Biochemist: The target is a bacterial flavodoxin-like domain-containing protein: MKKPLIVYYSLEGFTRYVAKNIAKKIGADLLEIHPKKEIKAGFMKYLRGGKQVMMKETPELEPYQIDLTNHDIIYIGTPVWAFTFTPAIRSFLKHTHLKSKKIVLFCTHEGGPKKTLDNLEEILLGNTILFKKDFNRRLLEKNEKKLDEEINTILP

The starting minibinder is: MSEEQRRINAEQAKALEEDRGEALAELSAEGLDAGIKVLDLFVAQMKERAGDDEELIAALDEFERVESEALRAQ

Here is the predicted structure of the unmutated complex.
């Protein structure tokens, strides 16, 4: 059976932390998406990031290599920005037309998943969504045991 | 409210005053109607994170008032 792939975006590190812990448990490959022009963390993240989400921007990404024939199961991870998924993930999905894959969706947040997972599912029609899971940073960032328990709910 | 959350809120309140010019430029980039919608979205997100921090909520209300006036004056 082929290795799972985890594709994710992370600005401040929590989504990356969750992705790495999932990969450790399931032996997955990791692919972090990087916009060529990143927004500033802090105050301007909420202003500029919210604008990018509202405008449905598809920022140019740093180059990456992906061979979908090597992966049957794909995890897609994003922080919640402006109540939904991030522009970087929108760009990845626009340029990588996923079809006939088994997909696990996850998001990270401090105030709830909002419409993030539902919105991702809507643009991934033609695939099989196995799980949708949100990870609350406030509860999980410093609680490895609880994070591990929650990851166990989305194993293939 | 945790001590860490109080510190984060204080930094955000300070940033609202210090970054007004950068904020106005970002809000103006797509025109008045889009700028108002982005401002509304930003304030909504920040109020959700502020919880019951009345000082940050007041700072956000003042920020919204000032930036709205500046946008409409352009």
């Amino acid at each position: 059976m082929k290795k799972p792939l985890i594709v994710y975006y992370s600005l401040e590190g929590f989504t990356r932390y969750v992705a790495k812990n999932i990969a450790k448990k399931i032996g997955a490959d990791l692919l972090e998406i990087h916009p060529k022009k990143e927004i500033k963390a802090g105050f301007m993240k909420y202003l500029r990031g919210g604008k990018q989400v509202m405008m449905k921007e598809t920022p140019e990404l740093e180059p990456y290599q992906i061979d979908l024939t090597n992966h049957d199961i794909i995890y897609i991870g994003t922080p919640v920005w402006a109540f939904t998924f991030t522009p970087a993930i929108r760009s990845f999905l626009k340029h990588t037309h996923l079809k006939s894959k088994k997909i696990v969706l996850f998001c990270t947040h401090e105030g709830g998943p909002k419409k993030t997972l539902d919105n991702l599912e809507e643009i991934l029609l033609g695939n099989t969504i196995l799980f949708k899971k949100d990870f609350n940073r406030r509860l999980l960032e410093k609680n490895e045991k609880k994070l591990d328990e929650e990851i166990n709910t989305i194993l293939p | 409210m945790s001590e860490e959350q109080r510190r984060i809120n204080a930094e955000q309140a300070k940033a609202l005053e210090e970054d007004r010019g950068e904020a106005l430029a970002e809000l103006s980039a797509e025109g008045l109607d889009a700028g108002i919608k982005v401002l509304d979205l930003f304030v909504a997100q920040m109020k959700e994170r502020a919880g019951d921090d009345e000082e940050l909520i007041a700072a956000l209300d003042e920020f919204e008032r000032v930036e709205s006036e500046a946008l409409r004056a352009q």

Structural biologist: Every structure and binding outcome here is a computed prediction, not a measurement.

Biochemist: What happens to affinity when the binder takes Glu26Arg and Met46Ser?

Structural biologist: Predicted affinity falls sharply, with no reliable binding mode. Glu26, in the binder's first helix, forms salt bridges with target Arg48 and Lys51, which would probably repel arginine. Serine, in the second helix, may also forfeit methionine's contact with target Tyr46.

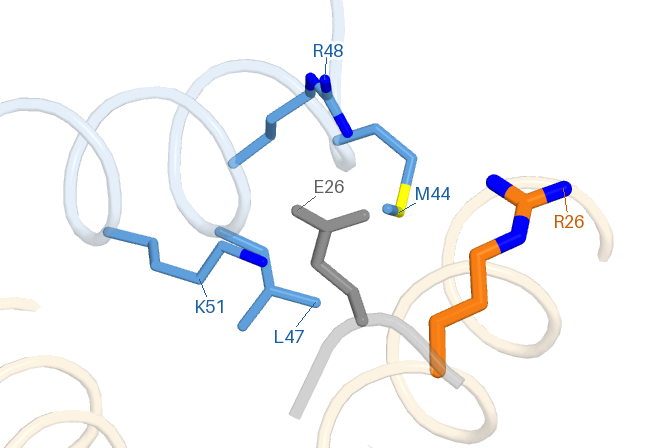
Glu26Arg overlaid on the earlier pose near target Arg48 and Lys51, with the old side chain gray, the new orange and target residues blue. In every panel, a dashed line is a polar contact in that particular model; the text follows the consensus of the predictions, so the two can differ.

Biochemist: Can an Ala29Leu, Leu41Ser variant out-bind the incumbent, still our starting design?

Structural biologist: No, it is predicted to fall far short, and its placement is uncertain. Ala29 only grazes target Lys51, but Leu41 rests against target Gly50, Ala82 and Phe83, a nonpolar patch that likely suits serine poorly.

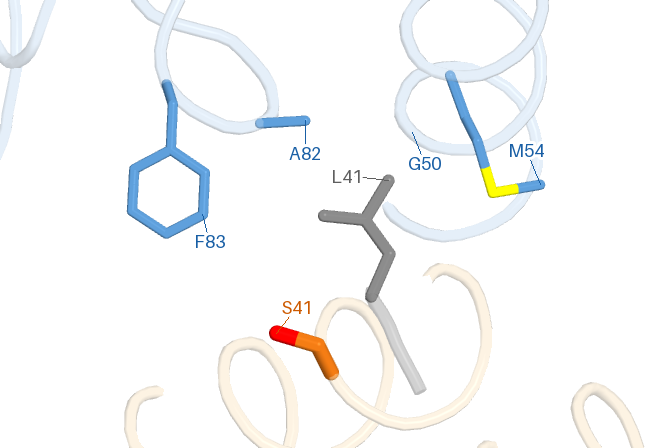
Leu41Ser beside target Gly50, Ala82 and Phe83.

Biochemist: Would Gln5Glu with Leu16Phe bind any differently?

Structural biologist: Yes, far more weakly in the model, without a dependable pose. Gln5 brushes target Arg138, and Leu16 meets target Phe43. Both replacements look chemically compatible, so these contacts don't explain the loss.

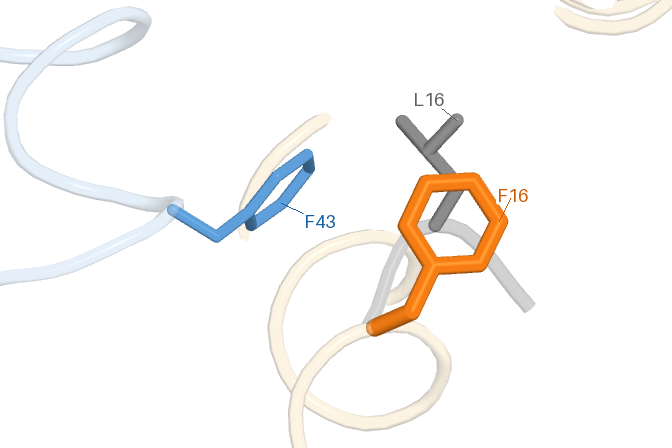
Leu16Phe overlaid near target Phe43.

Biochemist: Are Ala23Asn and Leu27Val deleterious?

Structural biologist: Yes, severely, by prediction, and no clear complex emerges. Leu27 leans on target Leu47, which Ala23 skims. Valine may not reach it, and asparagine puts a polar group nearby.

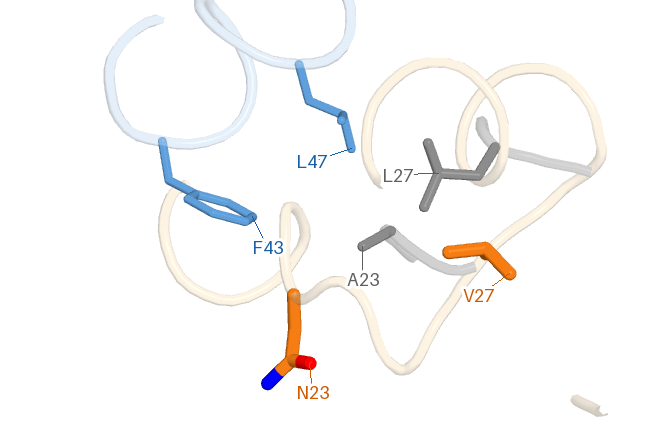
Ala23Asn and Leu27Val overlaid near target Phe43 and Leu47.

Biochemist: Is binding lower or higher after Glu22Tyr and Arg49Trp?

Structural biologist: Lower, as modelled. Tyrosine keeps the contact with target Met44 but loses the salt bridge to target Lys40. Tryptophan lies against target Glu110 and Arg138, giving up arginine's salt bridge to Glu110 and hydrogen bond to target Tyr46. The added bulk apparently doesn't compensate.

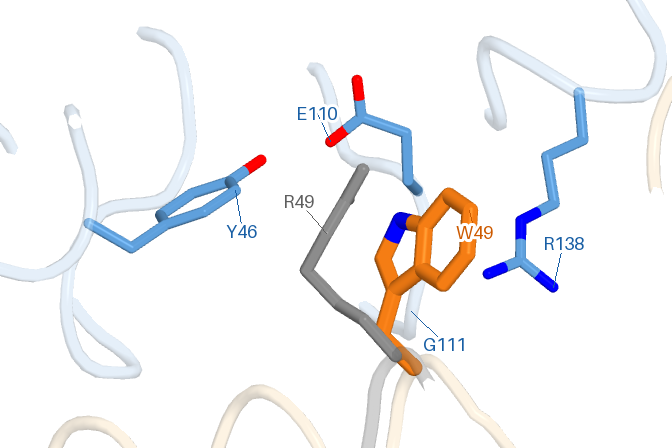
Arg49Trp among target Tyr46, Glu110 and Arg138.

Biochemist: Does a Leu27Ala, Arg49Glu variant bind less or more avidly?

Structural biologist: Much less avidly, the prediction says, with no trustworthy arrangement. Alanine likely withdraws from target Leu47, while glutamate would face the like charge of target Glu110.

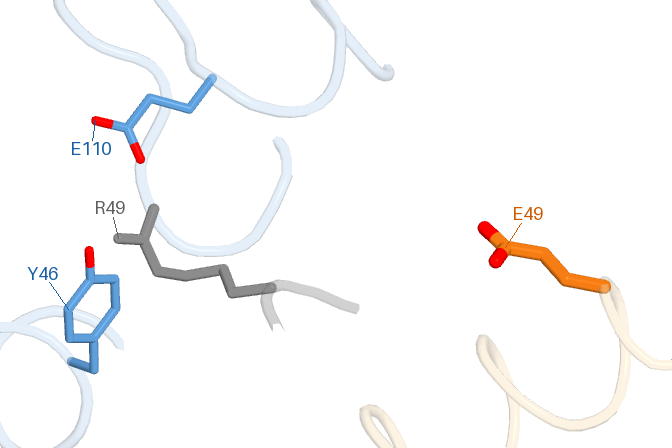
Arg49Glu overlaid near target Tyr46 and Glu110.

Biochemist: What do Glu26Gln and Phe63Tyr do to affinity?

Structural biologist: Computed affinity drops steeply, and the pose is unresolved. Glutamine cannot form salt bridges with target Arg48 and Lys51. Phe63, in the binder's third helix, has no steady target contact, so any effect there may involve the binder's fold.

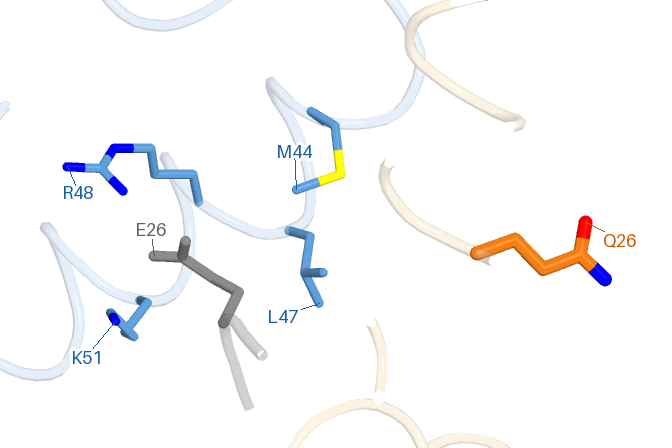
Glu26Gln overlaid near target Arg48 and Lys51.

Biochemist: Can Ala15Phe with Leu41Asp beat the incumbent?

Structural biologist: No, it is expected to fall well short, with no settled placement. Phenylalanine may crowd target Phe43, which Ala15 touches, and aspartate would bury a charge against target Ala82 and Phe83.

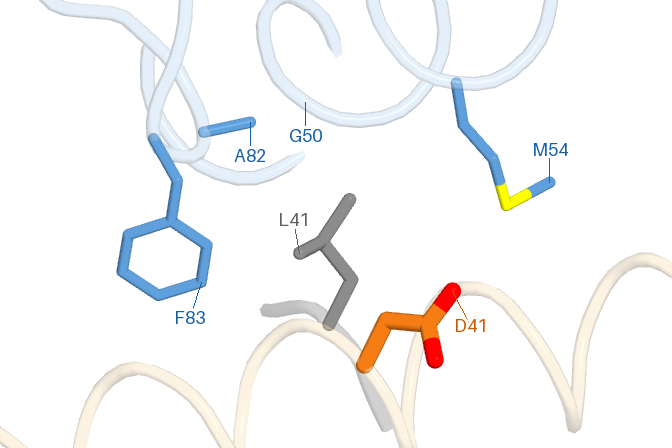
Leu41Asp overlaid near target Gly50, Ala82 and Phe83.

Biochemist: Would Ala15Gly and Glu48Tyr change binding?

Structural biologist: Yes, predicted binding is stronger, making this the incumbent. Tyrosine trades the salt bridge to target Lys114 for contact with target Phe83, Gly111 and Lys114, plus a hydrogen bond to Gly111's backbone. Glycine eases away from target Phe43. The ring's broader coverage plausibly helps, though this step cannot separate the mutations.

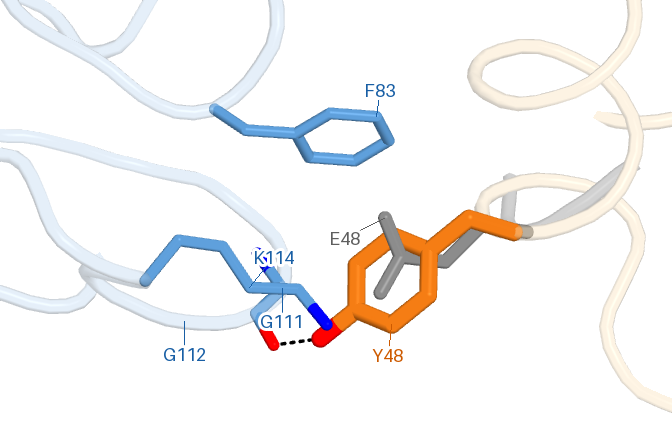
Glu48Tyr among target Phe83, Gly111 and Lys114.

Biochemist: Do Gly15Leu and Glu22Leu harm binding?

Structural biologist: Yes, badly, according to the model, which cannot place the binder reliably. Leucine at 15 may crowd target Phe43. Glu22 now touches target Met44 and pairs with target Arg48, a salt bridge leucine cannot make.

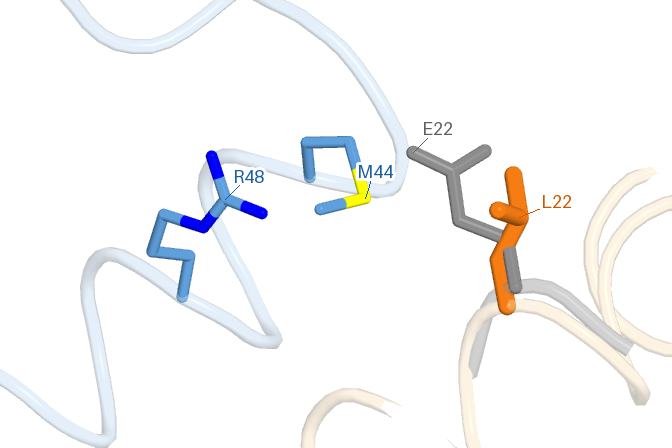
Glu22Leu beside target Met44 and Arg48.

Biochemist: Is binding lower or higher with Gln12Tyr and Arg49Pro?

Structural biologist: Neither; it is predicted to be essentially the same, so the incumbent stays. Where glutamine grazes target Phe43, tyrosine covers target Gly42, Phe43 and Tyr46. Proline loses the bonds to target Tyr46 and Glu110, but still touches Tyr46 and gains a backbone hydrogen bond to target Arg138. Gains and losses may cancel.

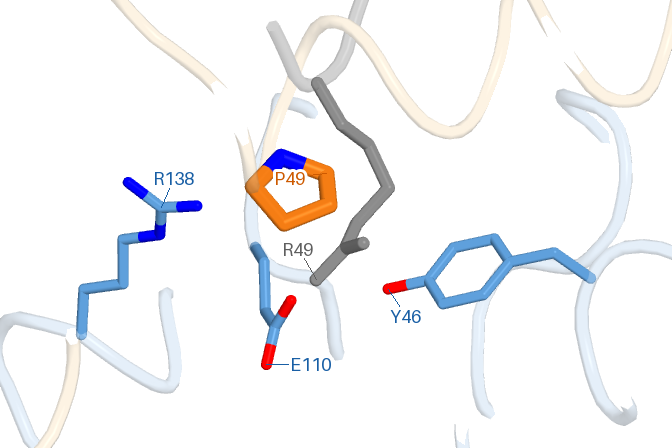
Arg49Pro among target Tyr46, Glu110 and Arg138.

Biochemist: Does Gly15Asn with Leu27Phe bind less or more avidly?

Structural biologist: Less avidly, by computation. Asparagine contacts target Phe43 and phenylalanine retains target Leu47, but the binder's Leu16 comes away from Phe43. The larger side chains may unseat the first helix.

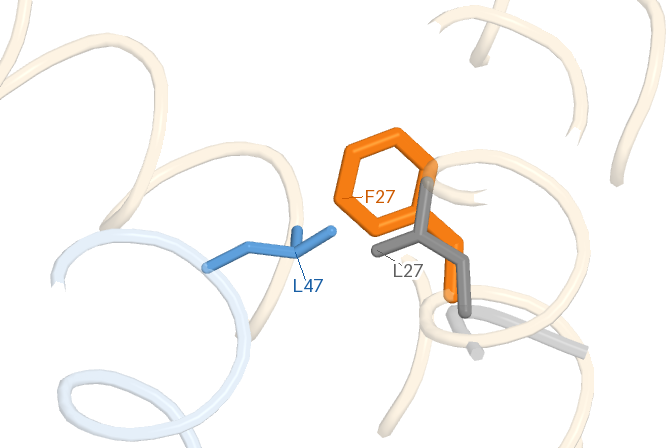
Leu27Phe beside target Leu47.

Biochemist: What happens to affinity with Ile8Tyr and Ala34Ile?

Structural biologist: Predicted affinity plunges, leaving no credible pose. Ile8 lightly touches target Glu110 and Arg138, as Ala34 does target Met54 and Met55. Those slight contacts explain little; perhaps neither site has room to spare.

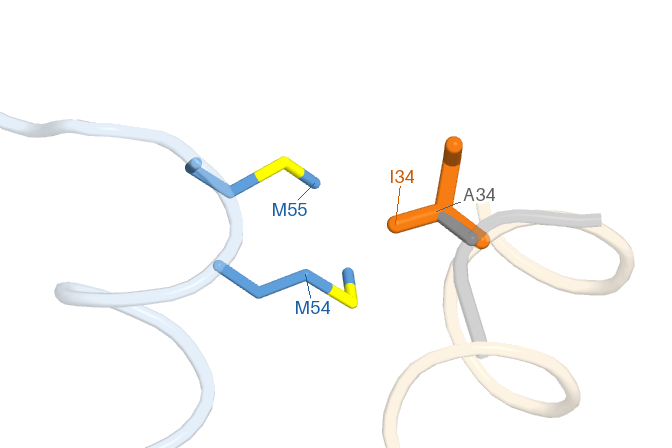
Ala34Ile overlaid near target Met54 and Met55.

Biochemist: Can Gln5Ser with Glu30Trp out-bind the incumbent?

Structural biologist: Yes, it is predicted to, and it takes over. Serine keeps a hydrogen bond to target Arg138 and adds one through the backbone, while the binder's Asn9 also engages Arg138. Position 30 gives up target Met55 and a salt bridge to target Lys51, but tryptophan spreads across target Leu47, Arg48 and Lys51. Their hydrocarbon portions probably suit its ring, though either mutation could drive the gain.

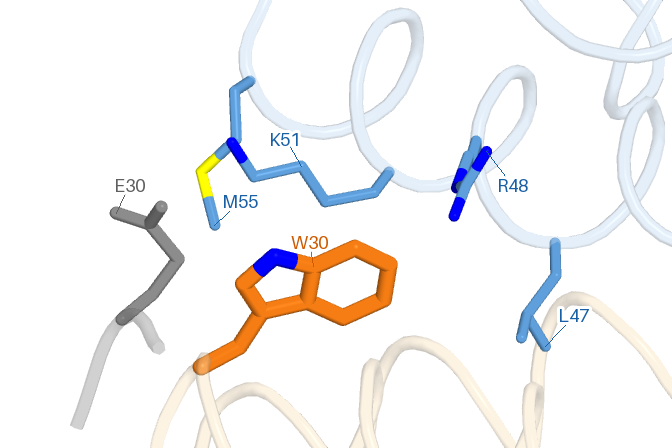
Glu30Trp against target Leu47, Arg48 and Lys51.

Biochemist: Would Asp19Asn and Arg49Asn make any difference?

Structural biologist: Yes, modelled binding is stronger, and both are carried forward. Position 19 still touches target Phe43 and Met44, now without a charge. Asn49 loses arginine's bonds to target Tyr46 and Glu110, but stays against Glu110, keeps the backbone hydrogen bond to target Arg138 and gains one to target Gly111's backbone. Neutral amides may suit these surroundings better.

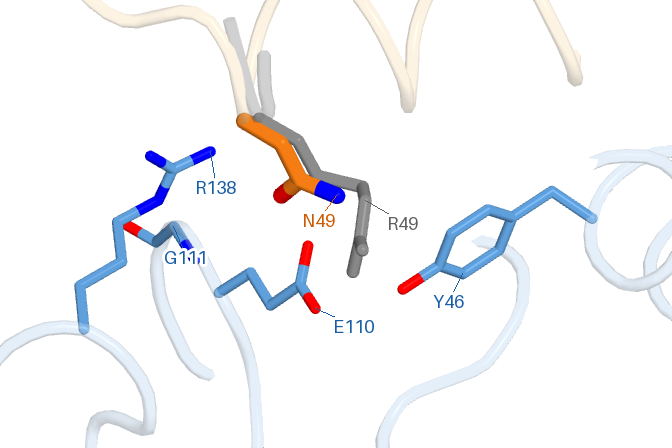
Arg49Asn among target Glu110, Gly111 and Arg138.

Biochemist: Are Asn19Glu and Asn49Lys deleterious?

Structural biologist: Yes, strongly so in the prediction, with no convincing binding mode. Glutamate returns charge beside target Phe43 and Met44. Lysine could pair with target Glu110, but may lose the bond to target Gly111 and repel target Arg138.

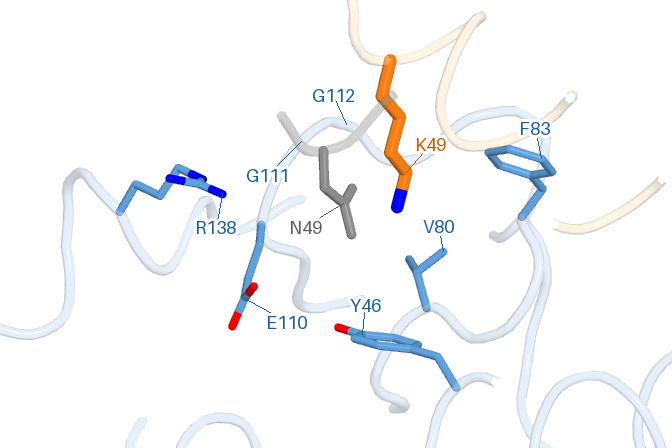
Asn49Lys overlaid near target Glu110, Gly111 and Arg138.

Biochemist: Is binding lower or higher after Ser5Gln and Asn19Trp?

Structural biologist: Much lower, as computed. Glutamine touches target Arg138 but loses serine's hydrogen bonds. Tryptophan still meets target Phe43 and Met44, while the binder's Glu22 leaves Met44, suggesting that the bulk displaces its neighbor.

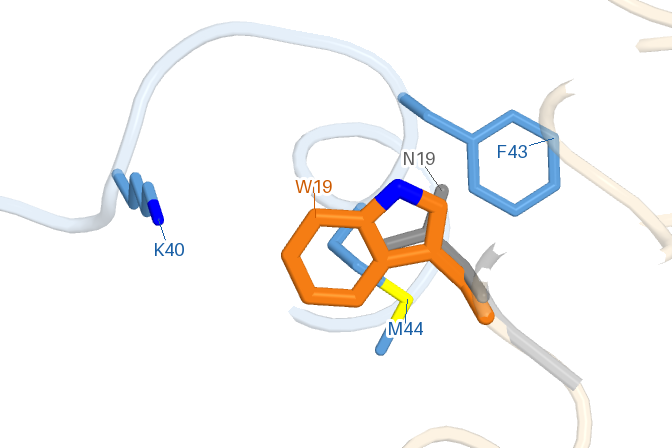
Asn19Trp beside target Phe43 and Met44.

Biochemist: Does Asn9Gln with Leu27Gln bind less or more avidly?

Structural biologist: Far less avidly, by prediction, and the pose is in doubt. The longer amide at 9 may miss the hydrogen bond to target Arg138, and glutamine at 27 offers target Leu47 a polar partner.

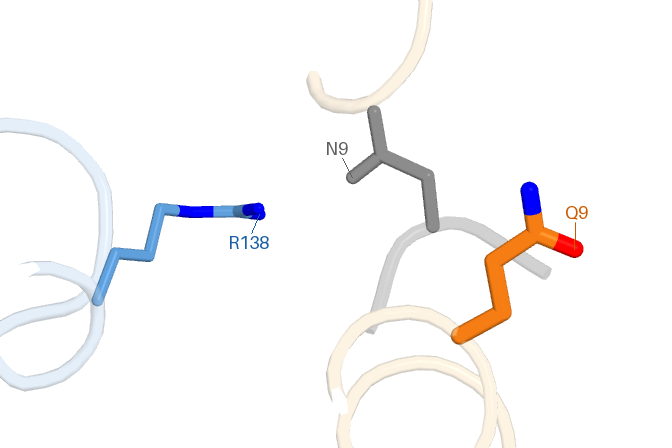
Asn9Gln overlaid near target Arg138.

Biochemist: Which design is best overall?

Structural biologist: The one carrying Gln5Ser, Ala15Gly, Asp19Asn, Glu30Trp, Glu48Tyr and Arg49Asn. It has a confidently modelled interface and is predicted to bind far better than the start: MSEESRRINAEQAKGLEENRGEALAELSAWGLDAGIKVLDLFVAQMKYNAGDDEELIAALDEFERVESEALRAQ

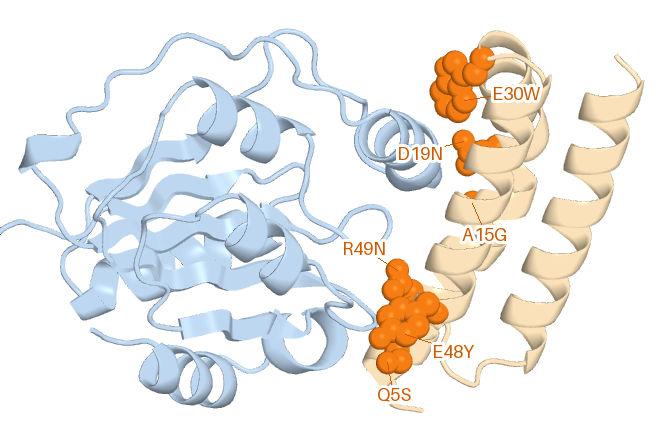
The final complex, with the target pale blue, the binder pale orange and side chains that differ from the start as orange spheres.

Biochemist: So what does this target want from a binder?

Structural biologist: The predictions favor a nonpolar center, with the binder's Leu16, Leu27, Val38, Leu41 and Phe42 covering target Phe43, Tyr46, Leu47, Met54 and Phe83. Aromatics flank it: Trp30 over target Leu47, Arg48 and Lys51, and Tyr48 by target Phe83 and Lys114. They also favor glutamates at binder positions 22 and 26 facing target Arg48, a neutral amide at 19, and small polar residues at 5, 9 and 49 bonding to target Arg138 or Gly111.

They disfavor bulk at binder positions 15 and 19, polar residues at 41, replacing Leu27, and glutamate or lysine at 49. Because the mutations come in pairs, each single-position preference remains an inference.